The target is the bacterial ribonuclease VapC.

Target sequence: MIAVDTNVLVRVLVDDPGQPAQIKAARTRVRHAKEVFVPQIVQAETVWVLESAYGLNKPAILDVLEHLLHNKAFVLQDDAIFQKALAAYRIGNADFADYLILAECQSADYELVTFDKRLAKAPGVTPIQP

Starting nanobody, numbered sequentially along its chain: QVQLQESGGGLVQPGSSLRLSCAASGFTFDDYFMAWVRQAPGKGPEWVSSIESEGFLIWYATSVKGRFSISRDNPSKTLYLQMNSLRPEDSAVYYCARPRVLAGSGGIYYRGQGTQVTVSS

In silico complex, binder last:
């Protein structure tokens, strides 16, 4: 089993005609390894890249996240945290990374404070006013 | 020129199975994700399944997971969809597609003319 960074994972998930050699190398290496570890930071950063660089809308992002969770090729760091974040992301309006943060704080029994009014709508989150 | 031609649709009873095929030409088939997209009358397109270039990574929509199976044969440049336990809500025109992203929805894609699947008692 190998671990992947965000660039390698994106080459596995996205066909990009400008990067054929990197895509082939990344997918060949993942196929050879059979299973790849996806660090939590990579989980969050991948969503940001798919949104900002590739323009995916939320339904498409949810499909990718479901794929990462249920495909045996991916071993997610803290998969229970990932599942909680995904469930909150489906119904909330904040970024996926915010729901990963929230899920970690809830697991550790910490109150999460935020300036983000969208995230503050989630249970267990306290808004701060400047 | 990217060309995708679907076949294998038809009228079937609920609970039946059906196998769709897609012949691809005009591009290096082996290098691309392939997908099935379906569209029922009066509805937007729904991404059904996709498969990466070597068949290692596969994505399914929740609505078909466990019932449908996507596969590809790179030597013959053919994409397949095995549809089992068909339901009336699976009735749609099914399109073979070359998407940009493994997991379904969004983005620019090429598609064929489609093949009709009708599931009716």
């Amino acid at each position: 089993m190998i671990a992947v960074d965000t660039n390698v994972l994106v080459r596995v998930l996205v066909d990009d005609p400008g990067q054929p050699a990197q895509i082939k190398a990344a997918r060949t290496r993942v196929r050879h390894a059979k299973e790849v570890f996806v660090p939590q930071i990579v989980q969050a950063e991948t969503v940001w890249v798919l949104e900002s660089a590739y323009g995916l809308n939320k339904p498409a992002i949810l499909d990718v996240l479901e794929h990462l969770l249920h495909n045996k090729a991916f071993v997610l760091q803290d998969d229970a945290i990932f599942q909680k974040a995904l469930a909150a992301y489906r119904i909330g309006n904040a970024d996926f990374a915010d729901y990963l943060i929230l899920a970690e704080c809830q697991s550790a029994d910490y109150e999460l404070v935020t300036f983000d009014k969208r995230l503050a709508k989630a249970p267990g989150v306290t808004p701060i006013q400047p | 020129q990217v060309q995708l031609q679907e076949s294998g649709g038809g009228l079937v009873q609920p609970g039946s199975s059906l196998r769709l095929s897609c012949a691809a030409s005009g591009f290096t088939f082996d290098d691309y994700f392939m997908a099935w997209v379906r569209q029922a009358p009066g509805k937007g397109p729904e991404w059904v399944s996709s498969i990466e270039s070597e068949g290692f990574l596969i994505w399914y929509a929740t609505s078909v997971k466990g019932r449908f199976s996507i596969s590809r044969d790179n030597p013959s440049k053919t994409l397949y969809l095995q549809m089992n336990s068909l339901r009336p809500e699976d009735s749609a025109v099914y399109y073979c597609a070359r998407p940009r992203v493994l997991a379904g929805s969004g983005g620019i894609y090429y598609r064929g003319q489609g093949t009709q699947v009708t599931v009716s008692s």

The structures and binding effects described here, however plausible, are computed predictions rather than measurements.

## Candidate 1: F33R, F56Q and L102W

Each of the binder's three loops takes a mutation. Its Phe33 rests against target Leu13, Val14, Asp15 and Arg27; its Phe56 against target Val30, Arg31, Lys34 and Ala73; and its Leu102 against target His67.

Against the target, this variant is predicted to perform far worse than the running best, the starting design. It cannot be placed reliably on VapC, and no single mutation can be blamed.

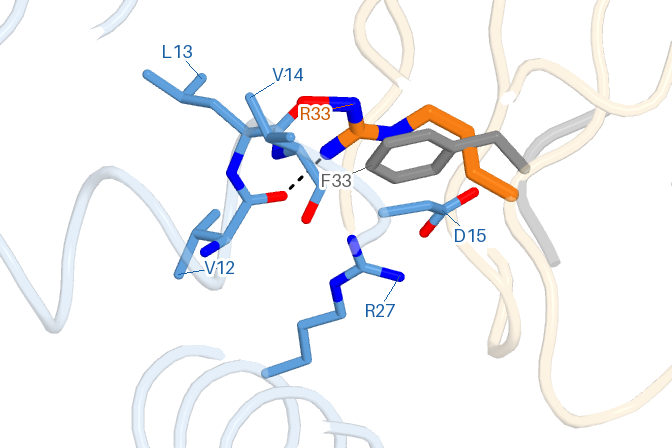
F33R beside target Leu13, Asp15 and Arg27, with the old side chain gray, the new one orange and target residues blue. Throughout, dashed lines are the polar contacts of just the one model drawn; the description keeps to bonds found in a majority of the models.

## Candidate 2: I58Y and S105N

Binder Ile58 makes a backbone hydrogen bond to target Asn71, while binder Ser105 grazes target Ala60 and Asp63.

Modelled in complex with the target, this variant seems a much weaker binder. Both replacements are larger, so crowding is possible, but there is no dependable structure to check.

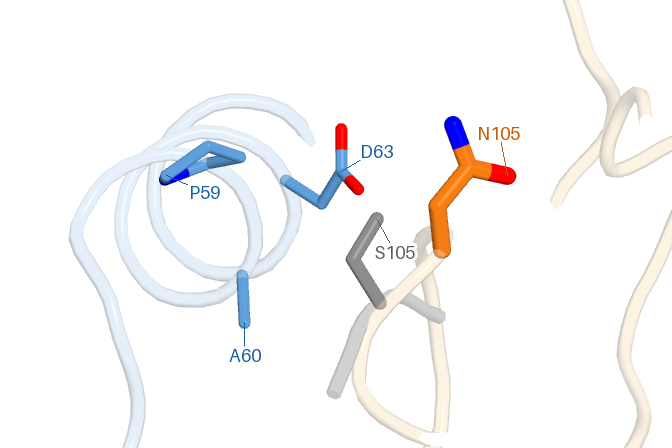
S105N near target Pro59, Ala60 and Asp63.

## Candidate 3: D31Y, F56M and L57V

Binder Asp31 skims target Asp15 and Arg27. In CDR2, Phe56 covers the patch around target Val30, and its neighbor Leu57 leans on target Phe74.

With these mutations in place, the nanobody is expected to bind far worse. Its position is uncertain, though reshaping adjacent hydrophobic residues could loosen CDR2's fit.

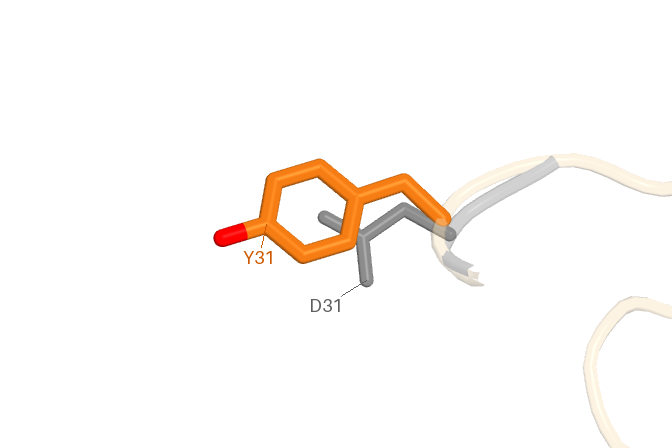
D31Y, overlaid on the earlier design's pose, with no target residue close enough to draw.

## Candidate 4: L57K and R100T

Binder Leu57 contacts target Phe74. In CDR3, Arg100 lies against target Tyr54 and shares a backbone-to-backbone hydrogen bond with target Asp15.

The variant's predicted performance falls far below the running best, with no trustworthy complex. A charged lysine may be a poor neighbor for phenylalanine, but its effect cannot be separated from that of R100T.

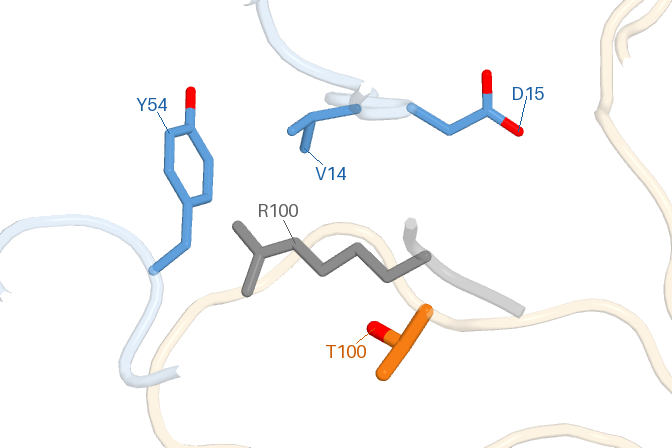
R100T, overlaid on the earlier design's pose, near target Val14, Asp15 and Tyr54.

## Candidate 5: F56V

Only binder Phe56 changes. Its ring lies across target Val30, Arg31, Lys34 and Ala73.

As modelled, the F56V variant looks a much weaker binder. Its contacts are unresolved, but valine is probably too short to cover this patch, where even the arginine and lysine offer long hydrocarbon stems for a ring to rest on.

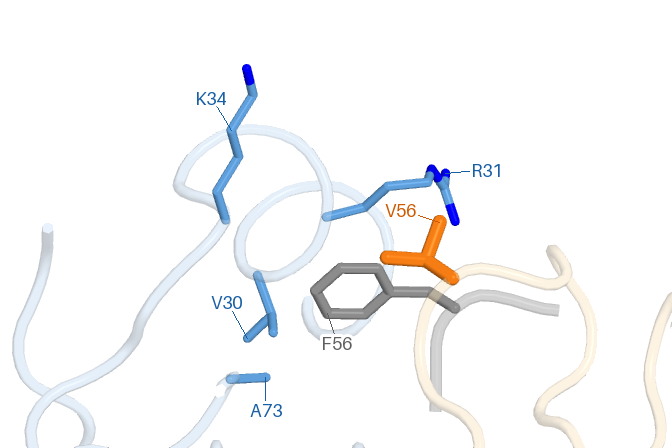
F56V facing target Val30, Arg31, Lys34 and Ala73.

## Candidate 6: V101F and I108S

Binder Val101 nestles against target Val14 and Leu56, whereas binder Ile108 has no consistent contact with VapC.

With both mutations in place, predicted binding is worse, and no clear arrangement emerges. Phenylalanine may overfill the space, or serine may alter the loop's shape.

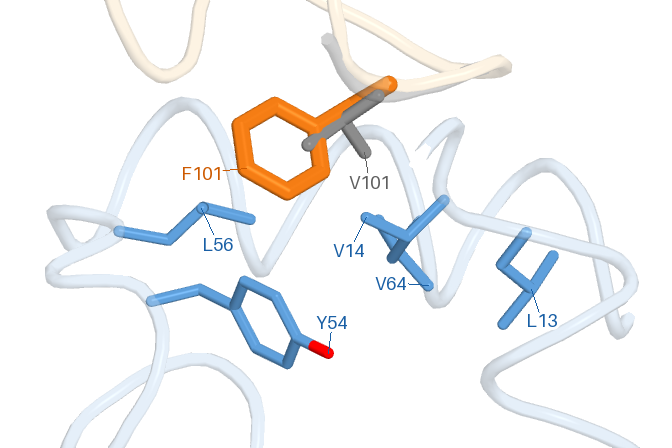
V101F among target Leu13, Val14, Tyr54, Leu56 and Val64.

## Candidate 7: L102I and A103L

Binder Leu102 pairs its backbone with that of target Leu13 and touches target His67. Binder Ala103 sits against target Asp63.

Against the target, this variant is computed to do worse than the running best. Its placement is unreliable, but this stretch of CDR3 may have little room for altered branching or extra bulk.

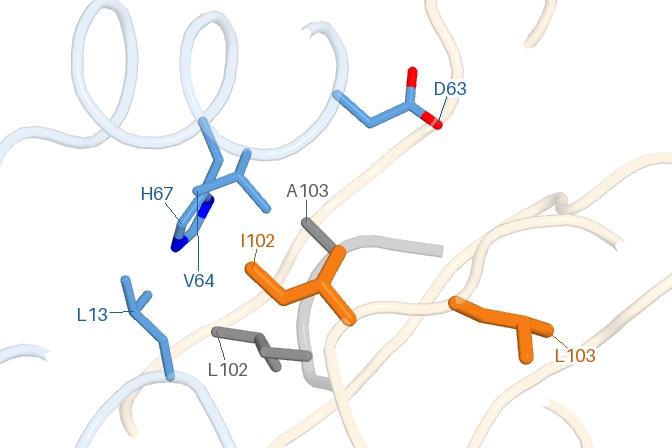
A103L and L102I, overlaid on the earlier design's pose, with target Leu13, Asp63, Val64 and His67.

## Candidate 8: S53Y

Binder Ser53, a small CDR2 residue, only brushes target Arg27.

Modelled with VapC, the S53Y variant appears to bind much more weakly, so the starting design remains the running best. No firm contacts explain the drop, although a tyrosine ring may simply not fit where serine does.

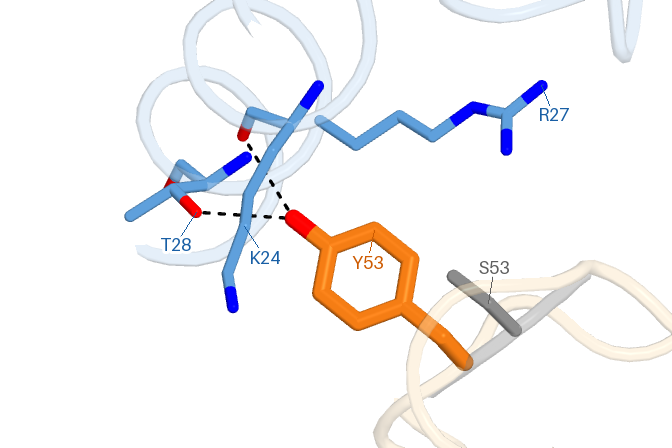
S53Y near target Lys24, Arg27 and Thr28.

## Candidate 9: R100I

Binder Arg100 meets target Tyr54 and hydrogen-bonds to the backbone of target Asp15.

With R100I in place, the nanobody is predicted to bind better, and this becomes the running best. Ile100 keeps the backbone bond but loses the Tyr54 contact, while binder Ser105 gains a backbone hydrogen bond to target Asp63. Isoleucine favors an extended backbone, so the benefit may come from how it positions CDR3.

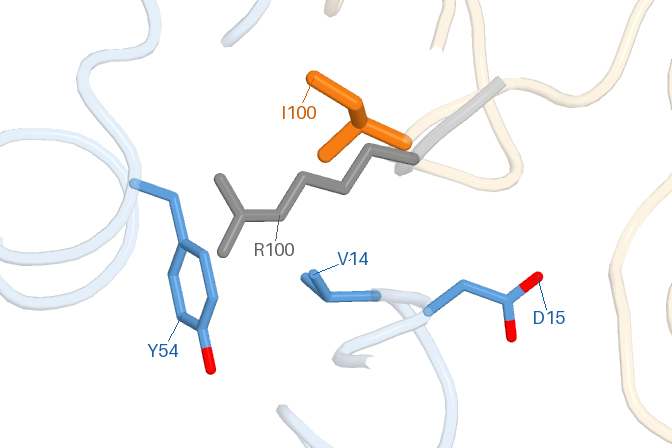
R100I beside target Val14, Asp15 and Tyr54.

## Candidate 10: V101I and L102I

In the running best, binder Val101 touches target Leu56, and binder Leu102 touches target His67.

This variant is predicted to perform worse than the running best. Ile101 adds contact with target Val14, while Ile102 keeps its backbone bond but rests on target Leu13 instead of His67. Despite gains elsewhere, binder Ala103 loses target Val64, and binder Ser105 loses its backbone bond to target Asp63. The pair may nudge the rest of the loop out of place.

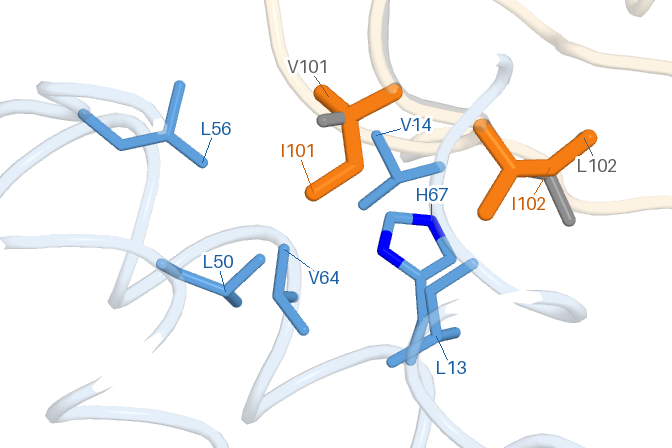
V101I and L102I among target Leu13, Val14, Leu56, Val64 and His67.

## Candidate 11: F56E and S105H

Binder Phe56 covers the patch containing target Arg31 and Lys34, and binder Ser105 hydrogen-bonds to target Asp63.

The modelled variant seems a far weaker binder, with no settled position. Glutamate might look suited to those positive neighbors, but charge probably cannot replace the ring's packing. Histidine may add a cost of its own.

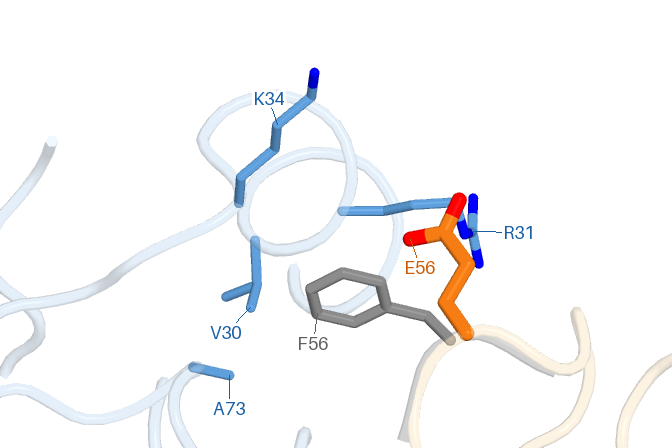
F56E, overlaid on the earlier design's pose, facing target Val30, Arg31, Lys34 and Ala73.

## Candidate 12: F33I and F56W

Binder Phe33 contacts target Leu13, Val14, Asp15 and Arg27, with a backbone hydrogen bond to Asp15. Binder Phe56 occupies the patch around target Val30.

With both mutations in place, binding is expected to improve, making this the running best. Ile33 gives up only Leu13, and Trp56 covers the same residues as before. Binder Ser53 gains a hydrogen bond to target Arg27, while binder Glu54 moves from target Arg31 to Arg27 and Thr28. A smaller residue at 33 may let CDR2 settle closer to Arg27.

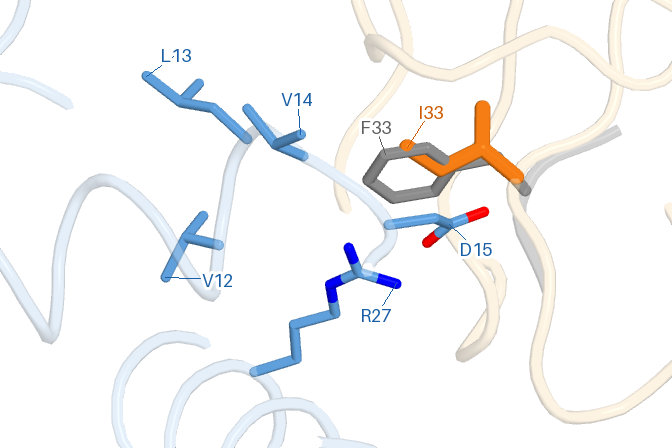
F33I beside target Leu13, Val14, Asp15 and Arg27.

## Candidate 13: I33F

Binder Ile33, which touches target Val14, Asp15 and Arg27, returns to phenylalanine while Trp56 stays.

Against the target, the I33F variant is predicted to perform far worse than the running best. The ring regains target Leu13, but binder Ser53 and Glu54 lose their links to target Arg27 and Thr28. This isolates a preference for isoleucine, at least alongside Trp56, and suggests that F33I drives the previous gain.

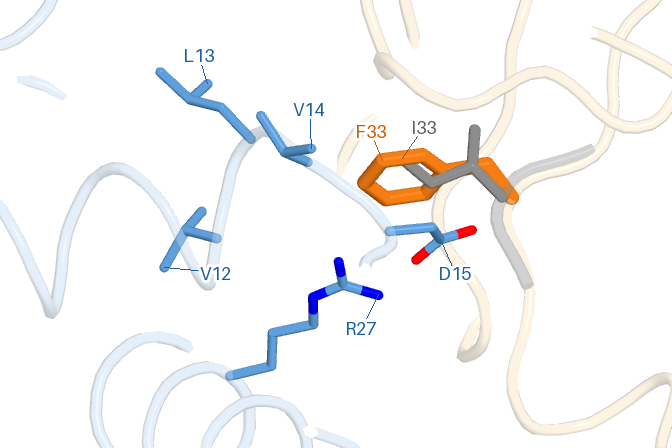
I33F beside target Leu13, Val14, Asp15 and Arg27.

## Candidate 14: S105V and G106S

Binder Ser105 now only grazes target Ala60, and binder Gly106 lightly meets target Asn57 and Ala60.

Modelled in complex, this variant appears to bind more weakly and is set aside. Val105 skims target Asp63, Ser106 presses against target Pro59 and Ala60, and binder Trp59 adds target His70 and Asn71. These contacts do not explain the decline; perhaps the loop needs glycine's flexibility.

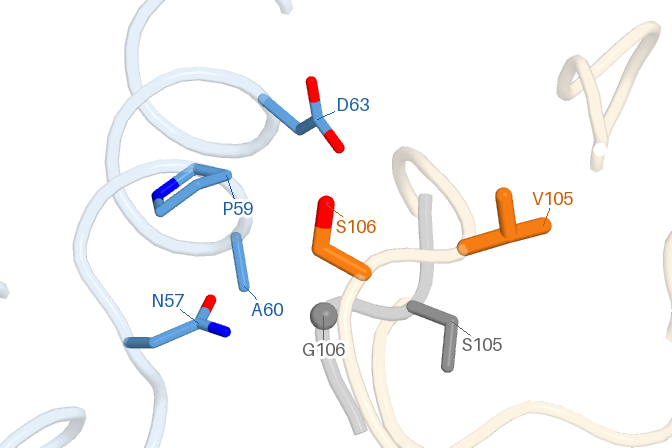
G106S and S105V near target Asn57, Pro59, Ala60 and Asp63.

## Candidate 15: Y32H, S53D and W56F

Binder Tyr32 brushes target Asp15, binder Ser53 hydrogen-bonds to target Arg27, and binder Trp56 covers the patch around target Val30.

With these mutations in place, the nanobody is predicted to bind better and becomes the running best. His32 and Phe56 keep their predecessors' contacts, while Asp53 forms a salt bridge with Arg27. Binder Glu52 also pairs with target Arg31, and binder Tyr109 hydrogen-bonds to the backbone of target Asp15. These attractions may outweigh repulsion between Asp53 and nearby Asp15, though no mutation earns the credit alone.

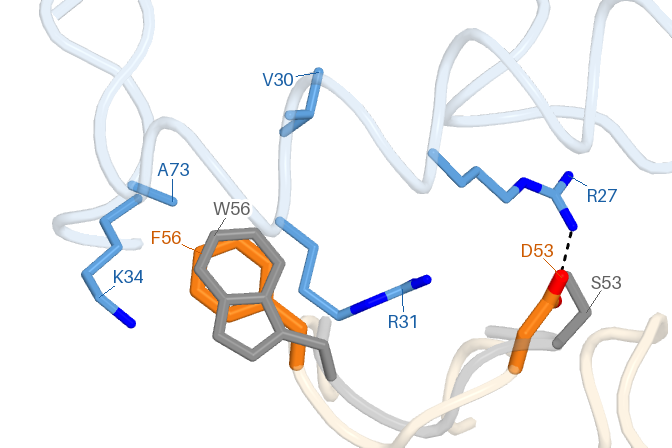
W56F and S53D with target Arg27, Val30, Arg31, Lys34 and Ala73.

## Candidate 16: H32Y, D53S and P99G

Binder His32 and Pro99 both lie at the fringe of target Asp15, and binder Asp53 pairs with target Arg27.

This variant is computed to perform far worse than the running best. Ser53 offers Arg27 only a hydrogen bond, and the binder's Glu52 salt bridge and Tyr109 hydrogen bond disappear. That fits a role for charge pairing, but exchanging rigid proline for glycine could also loosen CDR3.

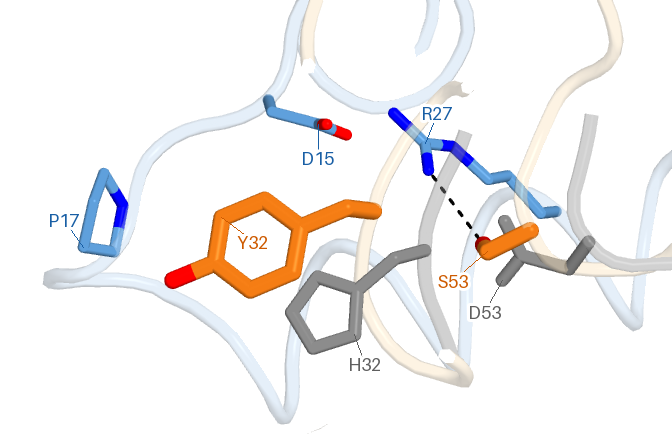
D53S and H32Y near target Asp15, Pro17 and Arg27.

## What VapC wants from a binder

The best design overall is candidate 15, which carries Y32H, F33I, S53D and R100I. It has a confidently modelled interface and is predicted to bind far better than the start.

Its sequence: QVQLQESGGGLVQPGSSLRLSCAASGFTFDDHIMAWVRQAPGKGPEWVSSIEDEGFLIWYATSVKGRFSISRDNPSKTLYLQMNSLRPEDSAVYYCARPIVLAGSGGIYYRGQGTQVTVSS

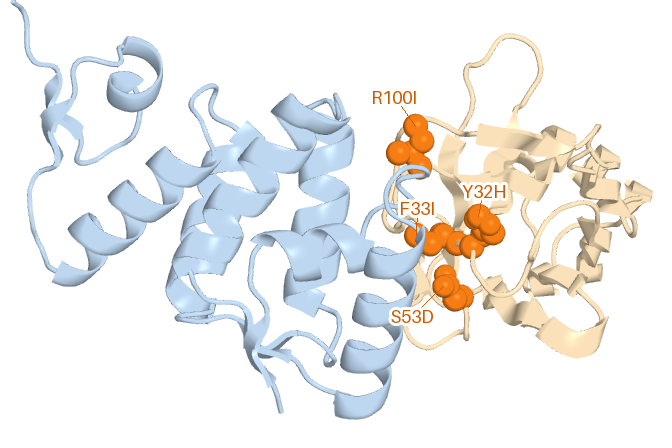
The final complex, with the target pale blue, the binder pale orange and side chains that differ from the start as orange spheres.

The predictions favor backbone hydrogen bonds from binder positions 33 and 100 to target Asp15, and from binder position 102 to target Leu13. Isoleucine is preferred over phenylalanine at 33 and over arginine at 100. The binder's Val101, Leu102 and Ala103 supply compact hydrophobic contacts with target Leu56, Val64 and His67.

In CDR2, they favor an aromatic ring at 56 over the patch around target Val30, accompanied by Leu57 on target Phe74 and Trp59 on target His67. Acidic residues at 52 and 53 appear to suit target Arg31 and Arg27, although neither is tested alone.

The clearest things to avoid are a small side chain like valine at 56 and a bulky one like tyrosine at 53. Every candidate that alters positions 101 to 106 also fares worse, always with several mutations at once, and sometimes despite gaining contacts.